Antibody mutations against a Mycobacteroides abscessus haemophore protein

The target is the haemophore haem-binding domain-containing protein of Mycobacteroides abscessus, possibly just one domain of it: MQATNSALGIYFDKYPEANAVITDAYLQPESVGASNIRAYFAAHPQQDRELKDIMAPLDDKKRECRTV

The starting antibody Fv, with its heavy chain (HC) and light chain (LC) each numbered sequentially: VH: DVQLVESGGGLVQPGGSLRLSCTVSGISINDYSTTWVRQAPGKGLEYIGYISTSGSTYYADSVKGRFTISKDTSKNTVYLQMNSLRAEDTAVYYCARGSLGAPDSGLWGQGTLVTVSS VL: DIQMTQSPSTLSASVGDRVTITCQSSQNILLGIFLSWYQQKPGKAPKLLIYWASRLQSGVPSRFSGSGSGTEFTLTISSLQPDDFATYYCAGMASFSPPTFGQGTKLEIK

The predicted pose of the binder on its target:
């Protein structure tokens, strides 16, 4: 958890727009939020790959990845 | 460099309306979301809503249906329209850059006082 | 909705003390990191200290640190200074839940 938190911090330093997109999406109705997250990462495949690599060790990643 | 300044606070009667402004200098309001937070006298901080870079809005249940957030890009200003005001809306109102929990949320205005009283 | 509970509500300490403030959420914080810590002095806007659970905001002294994950997060001041007497708030966001502030911890001079 601490190693993942540190990696997420570095990730969002590198990709601040991804931080904004994620926080905004989770304030919208779930279907709208999931669509917005999907659209963002479809347009940014490197950011998507890096986030998935960071989240792979966590059980909670499976649930978060359904919406991320 | 970058500043947020709230204005428009004052005394208003219950049931009345008031519009607050958050005027931003040094950055475009289209590059960062803007959050509104209030603090009743002697109380803690309460998140009340925000507007995203794309113009999507969110409101806390305590103000939903009564408050509206909007922006005017030509004036680089975010507005909080408050309708059907109640005594419990009495607070200092702050605007802050960015979403709470992000590095952008390190920039806050000085606050503007709204008093709702007969 | 998410509840953020800080402990203690009031803390008395002396300059030089190590101080720990805890924030507990009723739900997992989004991605385990969307939690921040703020300092507020009377008559002033809150000042961001820590974001993404553990990242120090620019210009904040290194005696401040944040840690935690899931539902439990900690703000630590390693050696308390006179400027640190203030009220501290955590703020956290869960999936599809509004951001919420903790109730605050008032740090007083002993």
């Amino acid at each position: 958890m601490q190693a993942t938190n540190s990696a997420l911090g570095i990730y969002f330093d590198k990709y601040p727009e991804a931080n904004a997109v994620i926080t905004d999406a989770y304030l919208q109705p779930e279907s709208v939020g999931a669509s917005n997250i999907r659209a963002y990462f479809a347009a940014h495949p490197q950011q998507d790959r890096e986030l998935k690599d960071i989240m792979a060790p966590l059980d909670d990643k499976k649930r978060e990845c359904r919406t991320v | 460099d970058v500043q947020l300044v709230e204005s428009g606070g004052g005394l208003v009667q219950p049931g009345g309306s008031l519009r607050l402004s958050c005027t931003v200098s040094g950055i475009s309001i289209n590059d960062y979301s803007t959050t509104w937070v209030r603090q009743a006298p002697g109380k803690g901080l309460e998140y009340i809503g925000y507007i995203s870079t794309s113009g999507s809005t969110y409101y806390a249940d305590s103000v939903k249906g009564r408050f509206t957030i909007s922006k005017d890009t030509s004036k680089n200003t975010v507005y909080l329209q408050m309708n059907s005001l109640r005594a419990e809306d009495t607070a200092v109102y702050y605007c802050a850059r960015g979403s709470l929990g992000a590095p952008d949320s390190g920039l806050w205005g000085q606050g503007t006082l709204v008093t709702v009283s007969s | 909705d998410i509840q953020m509970t800080q402990s203690p509500s009031t803390l008395s300490a002396s300059v030089g003390d190590r101080v720990t403030i805890t924030c507990q959420s009723s739900q997992n914080i989004l991605l385990g990191i969307f939690l921040s810590w703020y300092q507020q002095k009377p008559g002033k806007a809150p000042k961001l200290l820590i974001y993404w659970a553990s990242r120090l905001q620019s210009g904040v002294p290194s005696r401040f640190s944040g840690s935690g994950s899931g539902t439990e997060f900690t703000l630590t001041i390693s050696s308390l200074q006179p400027d640190d007497f203030a009220t501290y708030y955590c703020a956290g966001m869960a999936s599809f839940s509004p951001p919420t502030f903790g109730q605050g911890t008032k740090l007083e001079i002993k």

All structures and outcomes here are computed rather than measured, so every statement about binding is a prediction.

1. LC Ser95, in CDR-L3, rests against target Tyr26. What happens when S95T adds a methyl group? Prediction: The mutant ranks worse than the starting design, which is kept. It cannot be placed reliably on the target, so contacts offer no explanation, though a branched side chain may be awkward here.

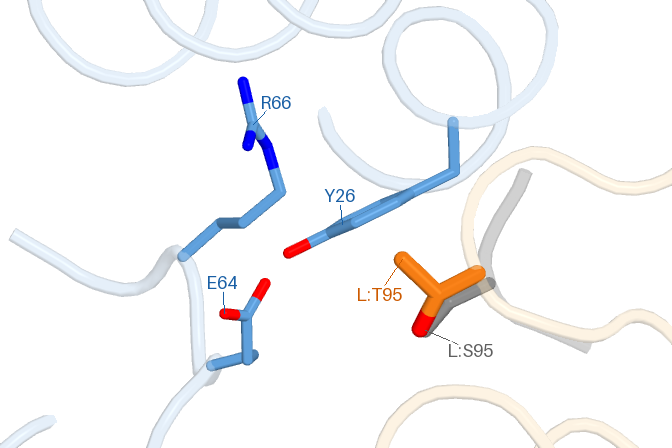
LC S95T near target Tyr26, Glu64 and Arg66, with the old side chain gray, the new one orange and target residues blue. Here and below, any dashes link polar atoms that lie close in one sampled model; some don't hold up in repeat predictions, and the text doesn't count them.

2. LC Leu31, in CDR-L1, lies against target Phe12. How does L31F, which offers that ring an aromatic partner, compare? Prediction: The modelled interaction gets weaker, and leucine stays. The mutant's position on the target is uncertain, so any gain in ring contact is unknown.

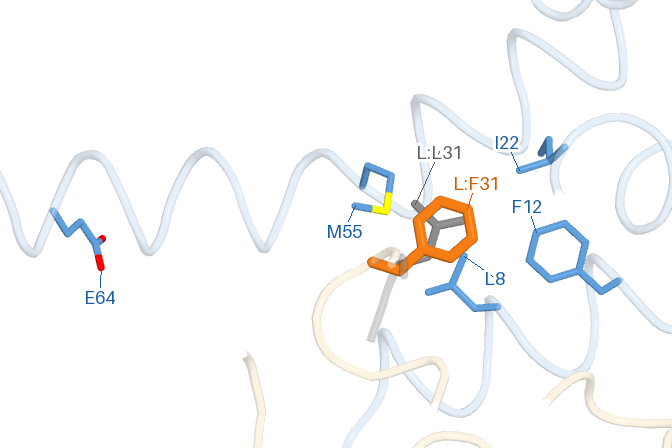
LC L31F with target Leu8, Phe12, Ile22 and Met55.

3. LC L31I keeps the size of the leucine touching target Phe12 but moves its branch toward the backbone. Does that matter? Prediction: Predicted affinity decreases, and the starting design remains in place. Again no dependable binding arrangement emerges. Since both replacements are hydrophobic, shape probably matters at this position as well as greasiness.

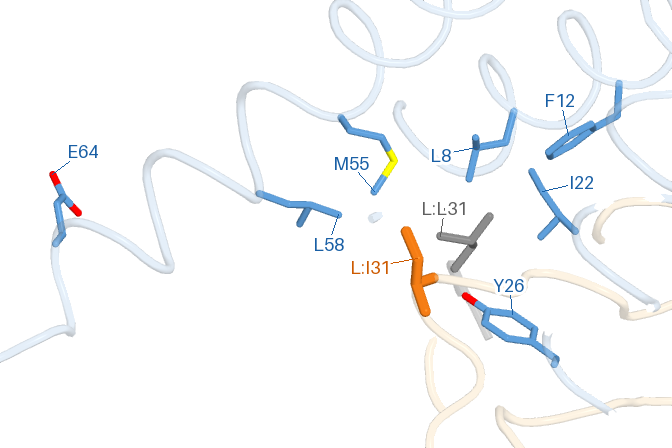
LC L31I among target Leu8, Phe12, Ile22, Tyr26 and Met55.

4. LC Ser97, in CDR-L3, only grazes target Tyr26 and Leu27. What does a long, positively charged side chain do here, in S97K? Prediction: This mutant ranks better and becomes the best design so far. Lysine is just as marginal to those residues, and LC Arg55 loses its hydrogen bond to the backbone of target Gly9. The contacts do not explain the gain.

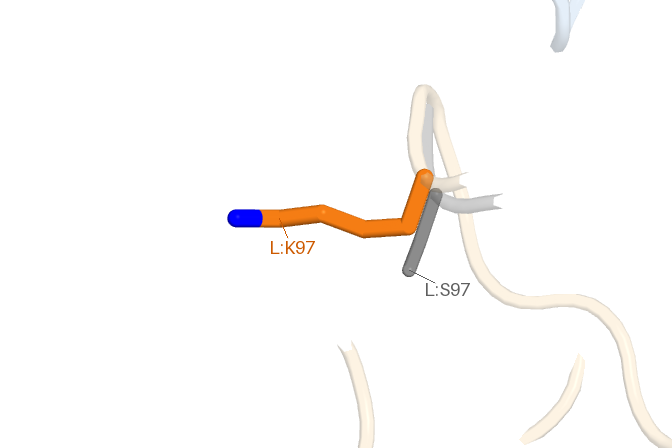
LC S97K, with no target residue close enough to be drawn.

5. LC Phe34, in CDR-L1, meets target Phe12, Asn19 and Thr23. What follows when F34W enlarges its ring? Prediction: The modelled interaction is weaker than in the best design so far, and the mutation is dropped. The model gives no trustworthy placement, so it cannot show how tryptophan sits in this version of the antibody.

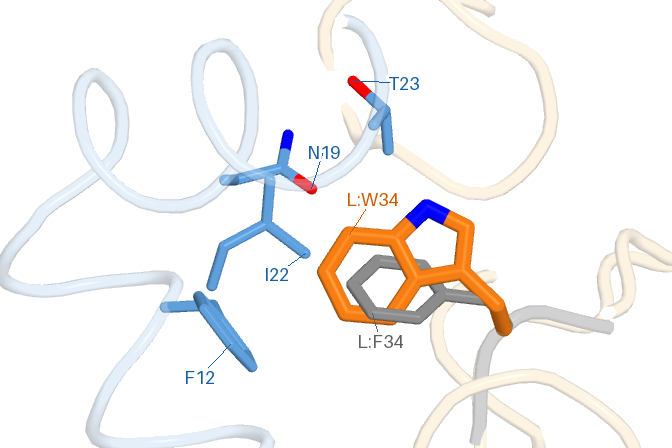
LC F34W with target Phe12, Asn19, Ile22 and Thr23.

6. HC Ser99, in CDR-H3, hydrogen bonds to target Thr23 and Asp24 at this stage. What is the effect of S99T, which retains a hydroxyl? Prediction: Predicted affinity is essentially unchanged, and serine is kept. Threonine leans on target Thr23 without making the hydrogen bonds. Either the close contact compensates for them or they contribute little.

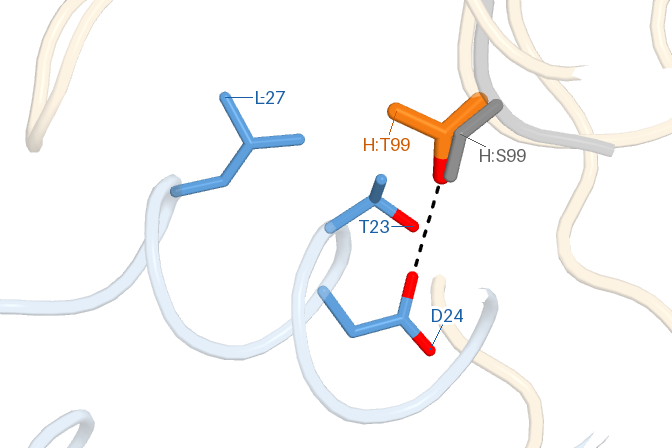
HC S99T beside target Thr23, Asp24 and Leu27.

7. HC Ser52, in CDR-H2, makes only glancing contact with target Asp24. How does S52R, which brings a positive charge near that acid, fare? Prediction: It ranks far worse and is discarded. With no reliable model of the complex, there is no evidence of a salt bridge. Arginine may simply be too large for the space serine occupies.

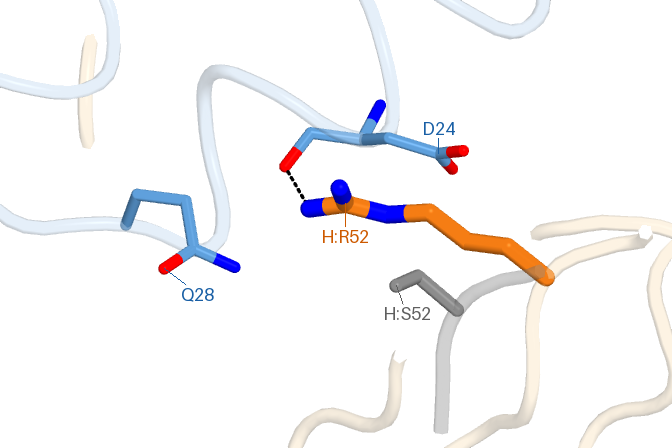
HC S52R near target Asp24 and Gln28.

8. LC Leu31 touches target Phe12, while LC Met93, in CDR-L3, spans target Thr23, Tyr26 and Leu27. What if L31F enlarges the first while M93A trims the second? Prediction: Predicted affinity decreases sharply, and neither mutation is kept. The complex is too uncertain to read. L31F was already unfavorable alone, and alanine probably gives up methionine's reach, but their shares of this loss cannot be separated.

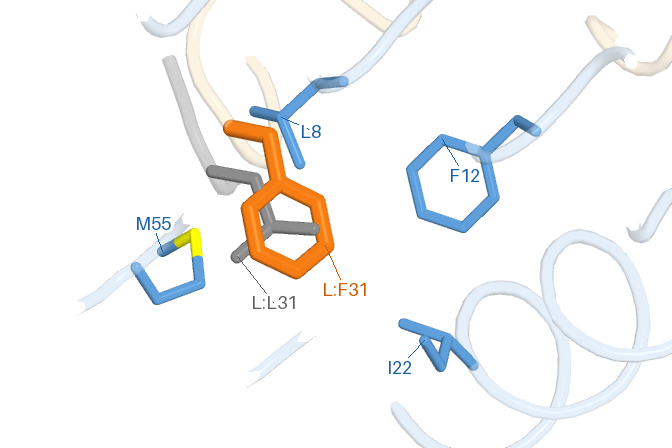
LC L31F, one mutation of the pair, with target Leu8, Phe12, Ile22 and Met55.

9. HC Tyr58, in CDR-H2, lays its ring against target Leu27. What comes of Y58S, which leaves only a short side chain with a hydroxyl? Prediction: The modelled interaction gets stronger, and Y58S joins LC S97K in the best design so far. Serine still touches target Leu27 and now hydrogen bonds to its backbone. The shorter side chain probably puts a hydroxyl where that backbone can use it.

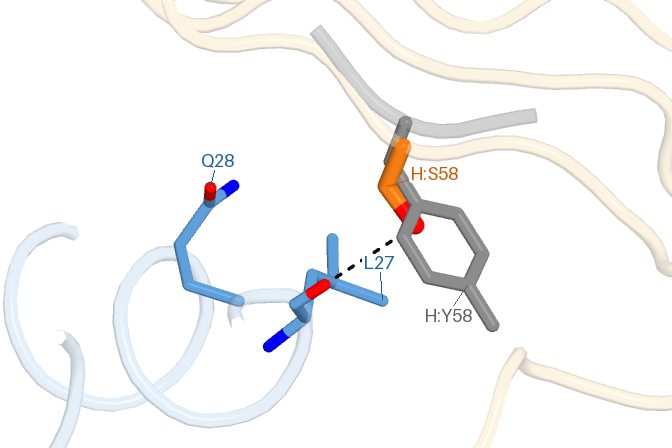
HC Y58S beside target Leu27 and Gln28.

10. LC Trp52, in CDR-L2, covers target Gly9 and Phe12. LC Phe96, in CDR-L3, contacts target Tyr26 and Glu30 and shares a backbone-to-backbone hydrogen bond with Tyr26. What happens when W52Y and F96V shrink both? Prediction: The double mutant ranks far worse and is set aside. Its placement is unreliable. Lost aromatic surface is a plausible cause, but neither mutation can be singled out.

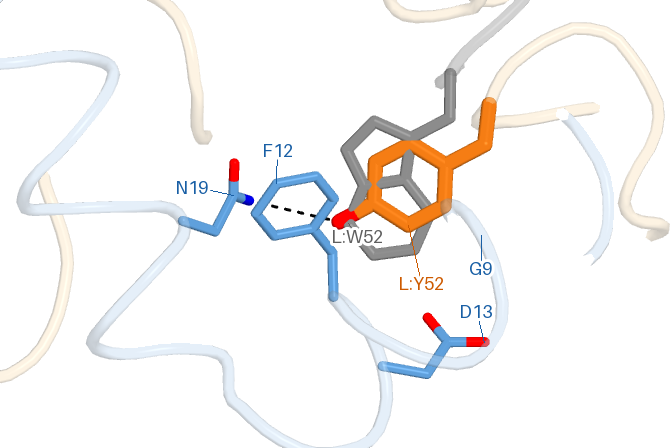
LC W52Y, one mutation of the pair, with target Gly9, Phe12, Asp13 and Asn19.

11. LC Phe34 still contacts target Phe12, Asn19 and Thr23. How does F34W do with HC Y58S present? Prediction: Predicted affinity decreases, so phenylalanine stays. Tryptophan retains only the contact with target Phe12. Meanwhile LC Ile33 loses touch with that same residue, and LC Pro99 with target Leu27. In this setting the larger ring seems to disturb the surrounding fit.

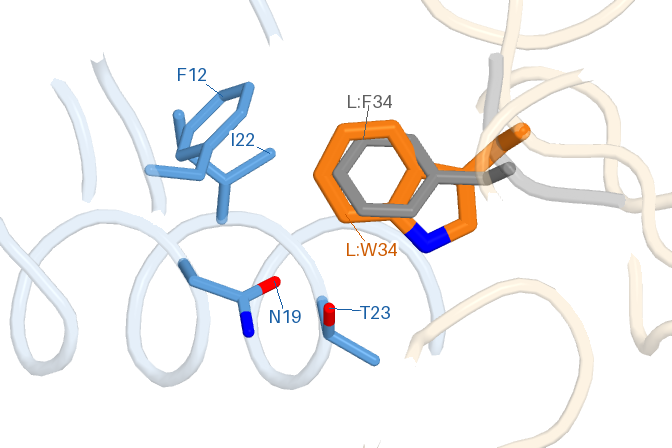
LC F34W with target Phe12, Asn19, Ile22 and Thr23.

12. LC Pro99, in CDR-L3, sits against target Leu27. What does P99I do by exchanging the rigid ring for a branched hydrocarbon? Prediction: The mutant ranks better, and the mutation is carried forward. Isoleucine keeps the contact with target Leu27, although LC Met93 slips away from target Tyr26. Isoleucine may fit the leucine more snugly or let the loop relax, but the contacts do not settle this.

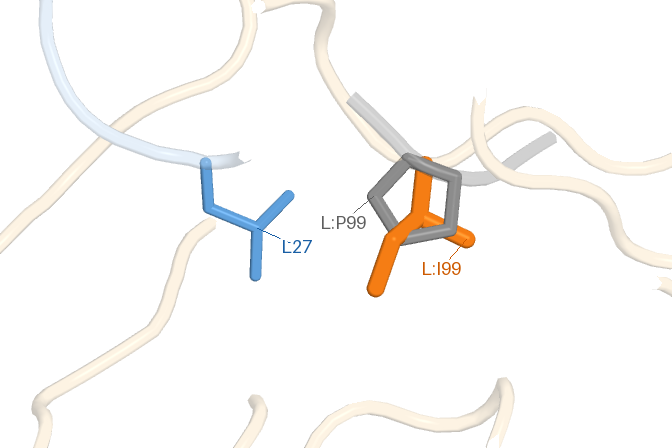
LC P99I next to target Leu27.

13. HC Gly101, in CDR-H3, has no consistent contact with the target, and LC Leu30, in CDR-L1, touches target Tyr26. How do HC G101F and LC L30I perform together? Prediction: Predicted affinity increases, and both enter the best design so far. The new phenylalanine just brushes target Asn19, while isoleucine stays on Tyr26. Elsewhere, the HC Thr57 backbone gains a hydrogen bond to target Gln28, LC Arg55 settles against target Gly9, and LC Phe34 trades target Asn19 for Ile22. Hydrogen bonds from HC Ser99 to target Thr23 and from LC Trp52 to target Asn19 disappear. The interface appears to have shifted, and neither mutation can take the credit alone.

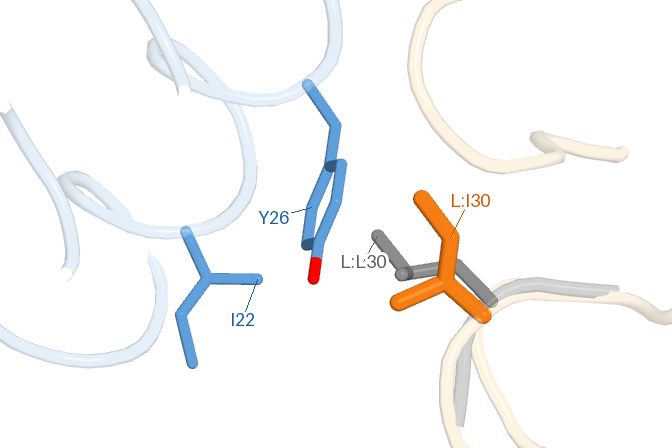
LC L30I, one mutation of the pair, with target Ile22 and Tyr26.

14. LC Leu31 now reaches target Met55 as well as Phe12. What does L31F do in these surroundings? Prediction: It ranks worse, and leucine is retained. Yet the ring contacts target Leu8, Phe12, Ile22 and Met55, and LC Ser69 gains a hydrogen bond to target Asn5. These additions do not explain the loss. Touching more residues need not mean fitting better, and leucine's shape may suit this hydrophobic patch best.

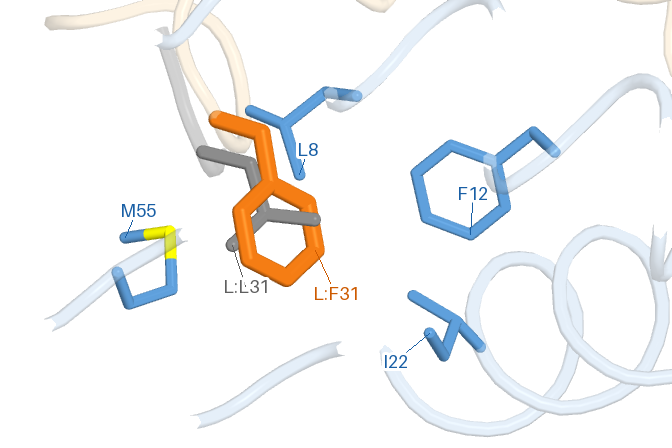
LC L31F among target Leu8, Phe12, Ile22 and Met55.

15. LC Phe34 now lies against target Phe12, Ile22 and Thr23. What is the result of F34L, which is still hydrophobic but smaller? Prediction: The modelled interaction gets weaker, and the mutation is not adopted. Leucine only skims target Asn19 and Thr23, losing Phe12 and Ile22. It probably lacks the reach and flat surface of an aromatic ring.

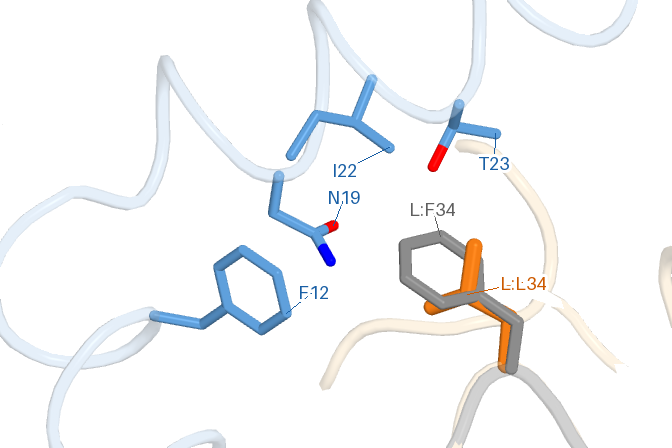
LC F34L with target Phe12, Asn19, Ile22 and Thr23.

16. LC Phe96 contacts target Tyr26, Glu30 and Gly33, with its backbone hydrogen bonded to that of Tyr26. What happens when F96K puts a positive charge beside the glutamate? Prediction: There is a large drop in predicted affinity, so phenylalanine stays. Lysine does form a salt bridge with target Glu30, but the Tyr26 and Gly33 contacts and the backbone bond vanish. LC Leu31, Phe34 and Ser95 also lose target Met55, Phe12 and Tyr26, respectively. A charge pair seems poor compensation for a ring that may steady the wider interface.

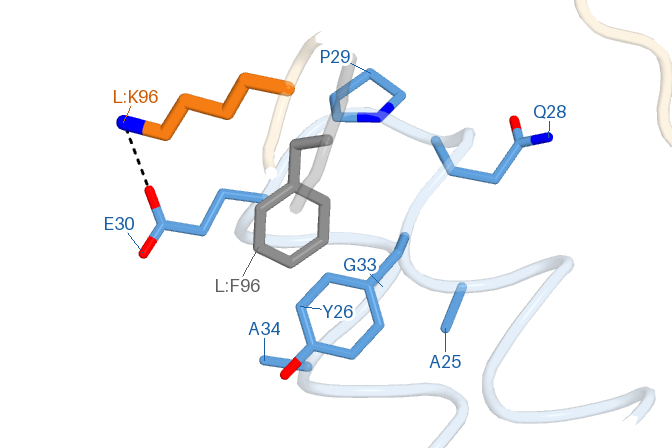
LC F96K near target Tyr26, Glu30, Gly33 and Ala34.

17. LC Met93 stretches across target Thr23, Tyr26 and Leu27. How does the shorter, more polar side chain of M93T compare? Prediction: The mutant ranks worse and is left behind. Threonine makes only faint contact with target Leu27. HC Ser99 also loses target Thr23, and LC Ile33 loses target Phe12. Methionine's length is probably needed to fill this space, which is consistent with the double mutant containing M93A.

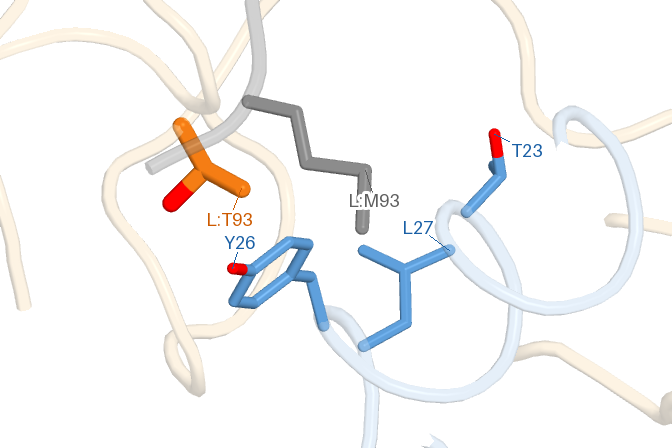
LC M93T with target Thr23, Tyr26 and Leu27.

18. LC Phe34 contacts target Phe12, Ile22 and Thr23. What does F34W do now that LC P99I, LC L30I and HC G101F are in place? Prediction: The modelled interaction gets stronger, and tryptophan is kept. It lies against target Phe12, Asn19 and Ile22 and hydrogen bonds to Thr23, plausibly through its ring NH. This same mutation ranked worse twice before, so the intervening changes probably let the larger ring sit differently. Which of them matters is unresolved.

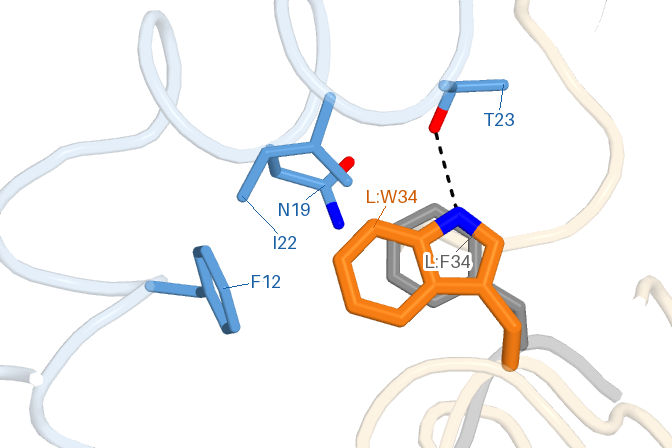
LC F34W with target Phe12, Asn19, Ile22 and Thr23.

The best design overall carries HC Y58S and G101F with LC L30I, F34W, S97K and P99I. It ranks far better than the starting design, and its interface is modelled with confidence.

Its sequence is: VH: DVQLVESGGGLVQPGGSLRLSCTVSGISINDYSTTWVRQAPGKGLEYIGYISTSGSTSYADSVKGRFTISKDTSKNTVYLQMNSLRAEDTAVYYCARGSLFAPDSGLWGQGTLVTVSS VL: DIQMTQSPSTLSASVGDRVTITCQSSQNIILGIWLSWYQQKPGKAPKLLIYWASRLQSGVPSRFSGSGSGTEFTLTISSLQPDDFATYYCAGMASFKPITFGQGTKLEIK

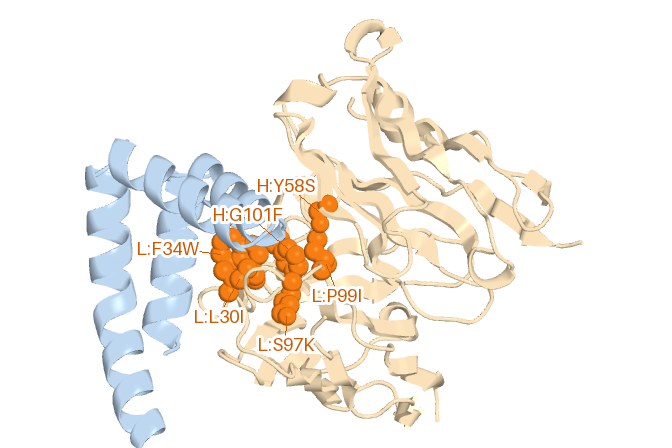
The whole final complex, with the target pale blue, the binder pale orange and the side chains that differ from the start as orange spheres.

What does this target want from a binder? The predictions favor well-fitted hydrophobic side chains on its helical surface around Phe12, Thr23, Tyr26 and Leu27. Target Phe12 is surrounded by LC Leu31, Ile33, Trp34 and Trp52. At LC 31, leucine is preferred to isoleucine or phenylalanine. LC 34 favors an aromatic ring, with tryptophan ahead only in the later design, where it also hydrogen bonds to target Thr23.

Around target Tyr26 and Leu27, the predictions favor a long methionine at LC 93, a small serine at LC 95, phenylalanine at LC 96 and isoleucine at LC 99. Small polar residues suit CDR-H2, where HC Ser52 sits by target Asp24 and HC Ser58 bonds to the backbone of target Leu27. Other polar links in the final model, not tested directly, join HC Ser56 to target Asp24, the HC Thr57 backbone to target Gln28, LC Arg55 to target Gly9 and Asp13, and the LC Gly68 backbone to target Asn5.

The predictions argue against shortening LC 34 or 93, shrinking LC 52 and 96 together, and placing a positive charge at HC 52 or LC 96 merely because a target acid is nearby. They also favor retesting a rejected mutation once the rest of the interface has changed.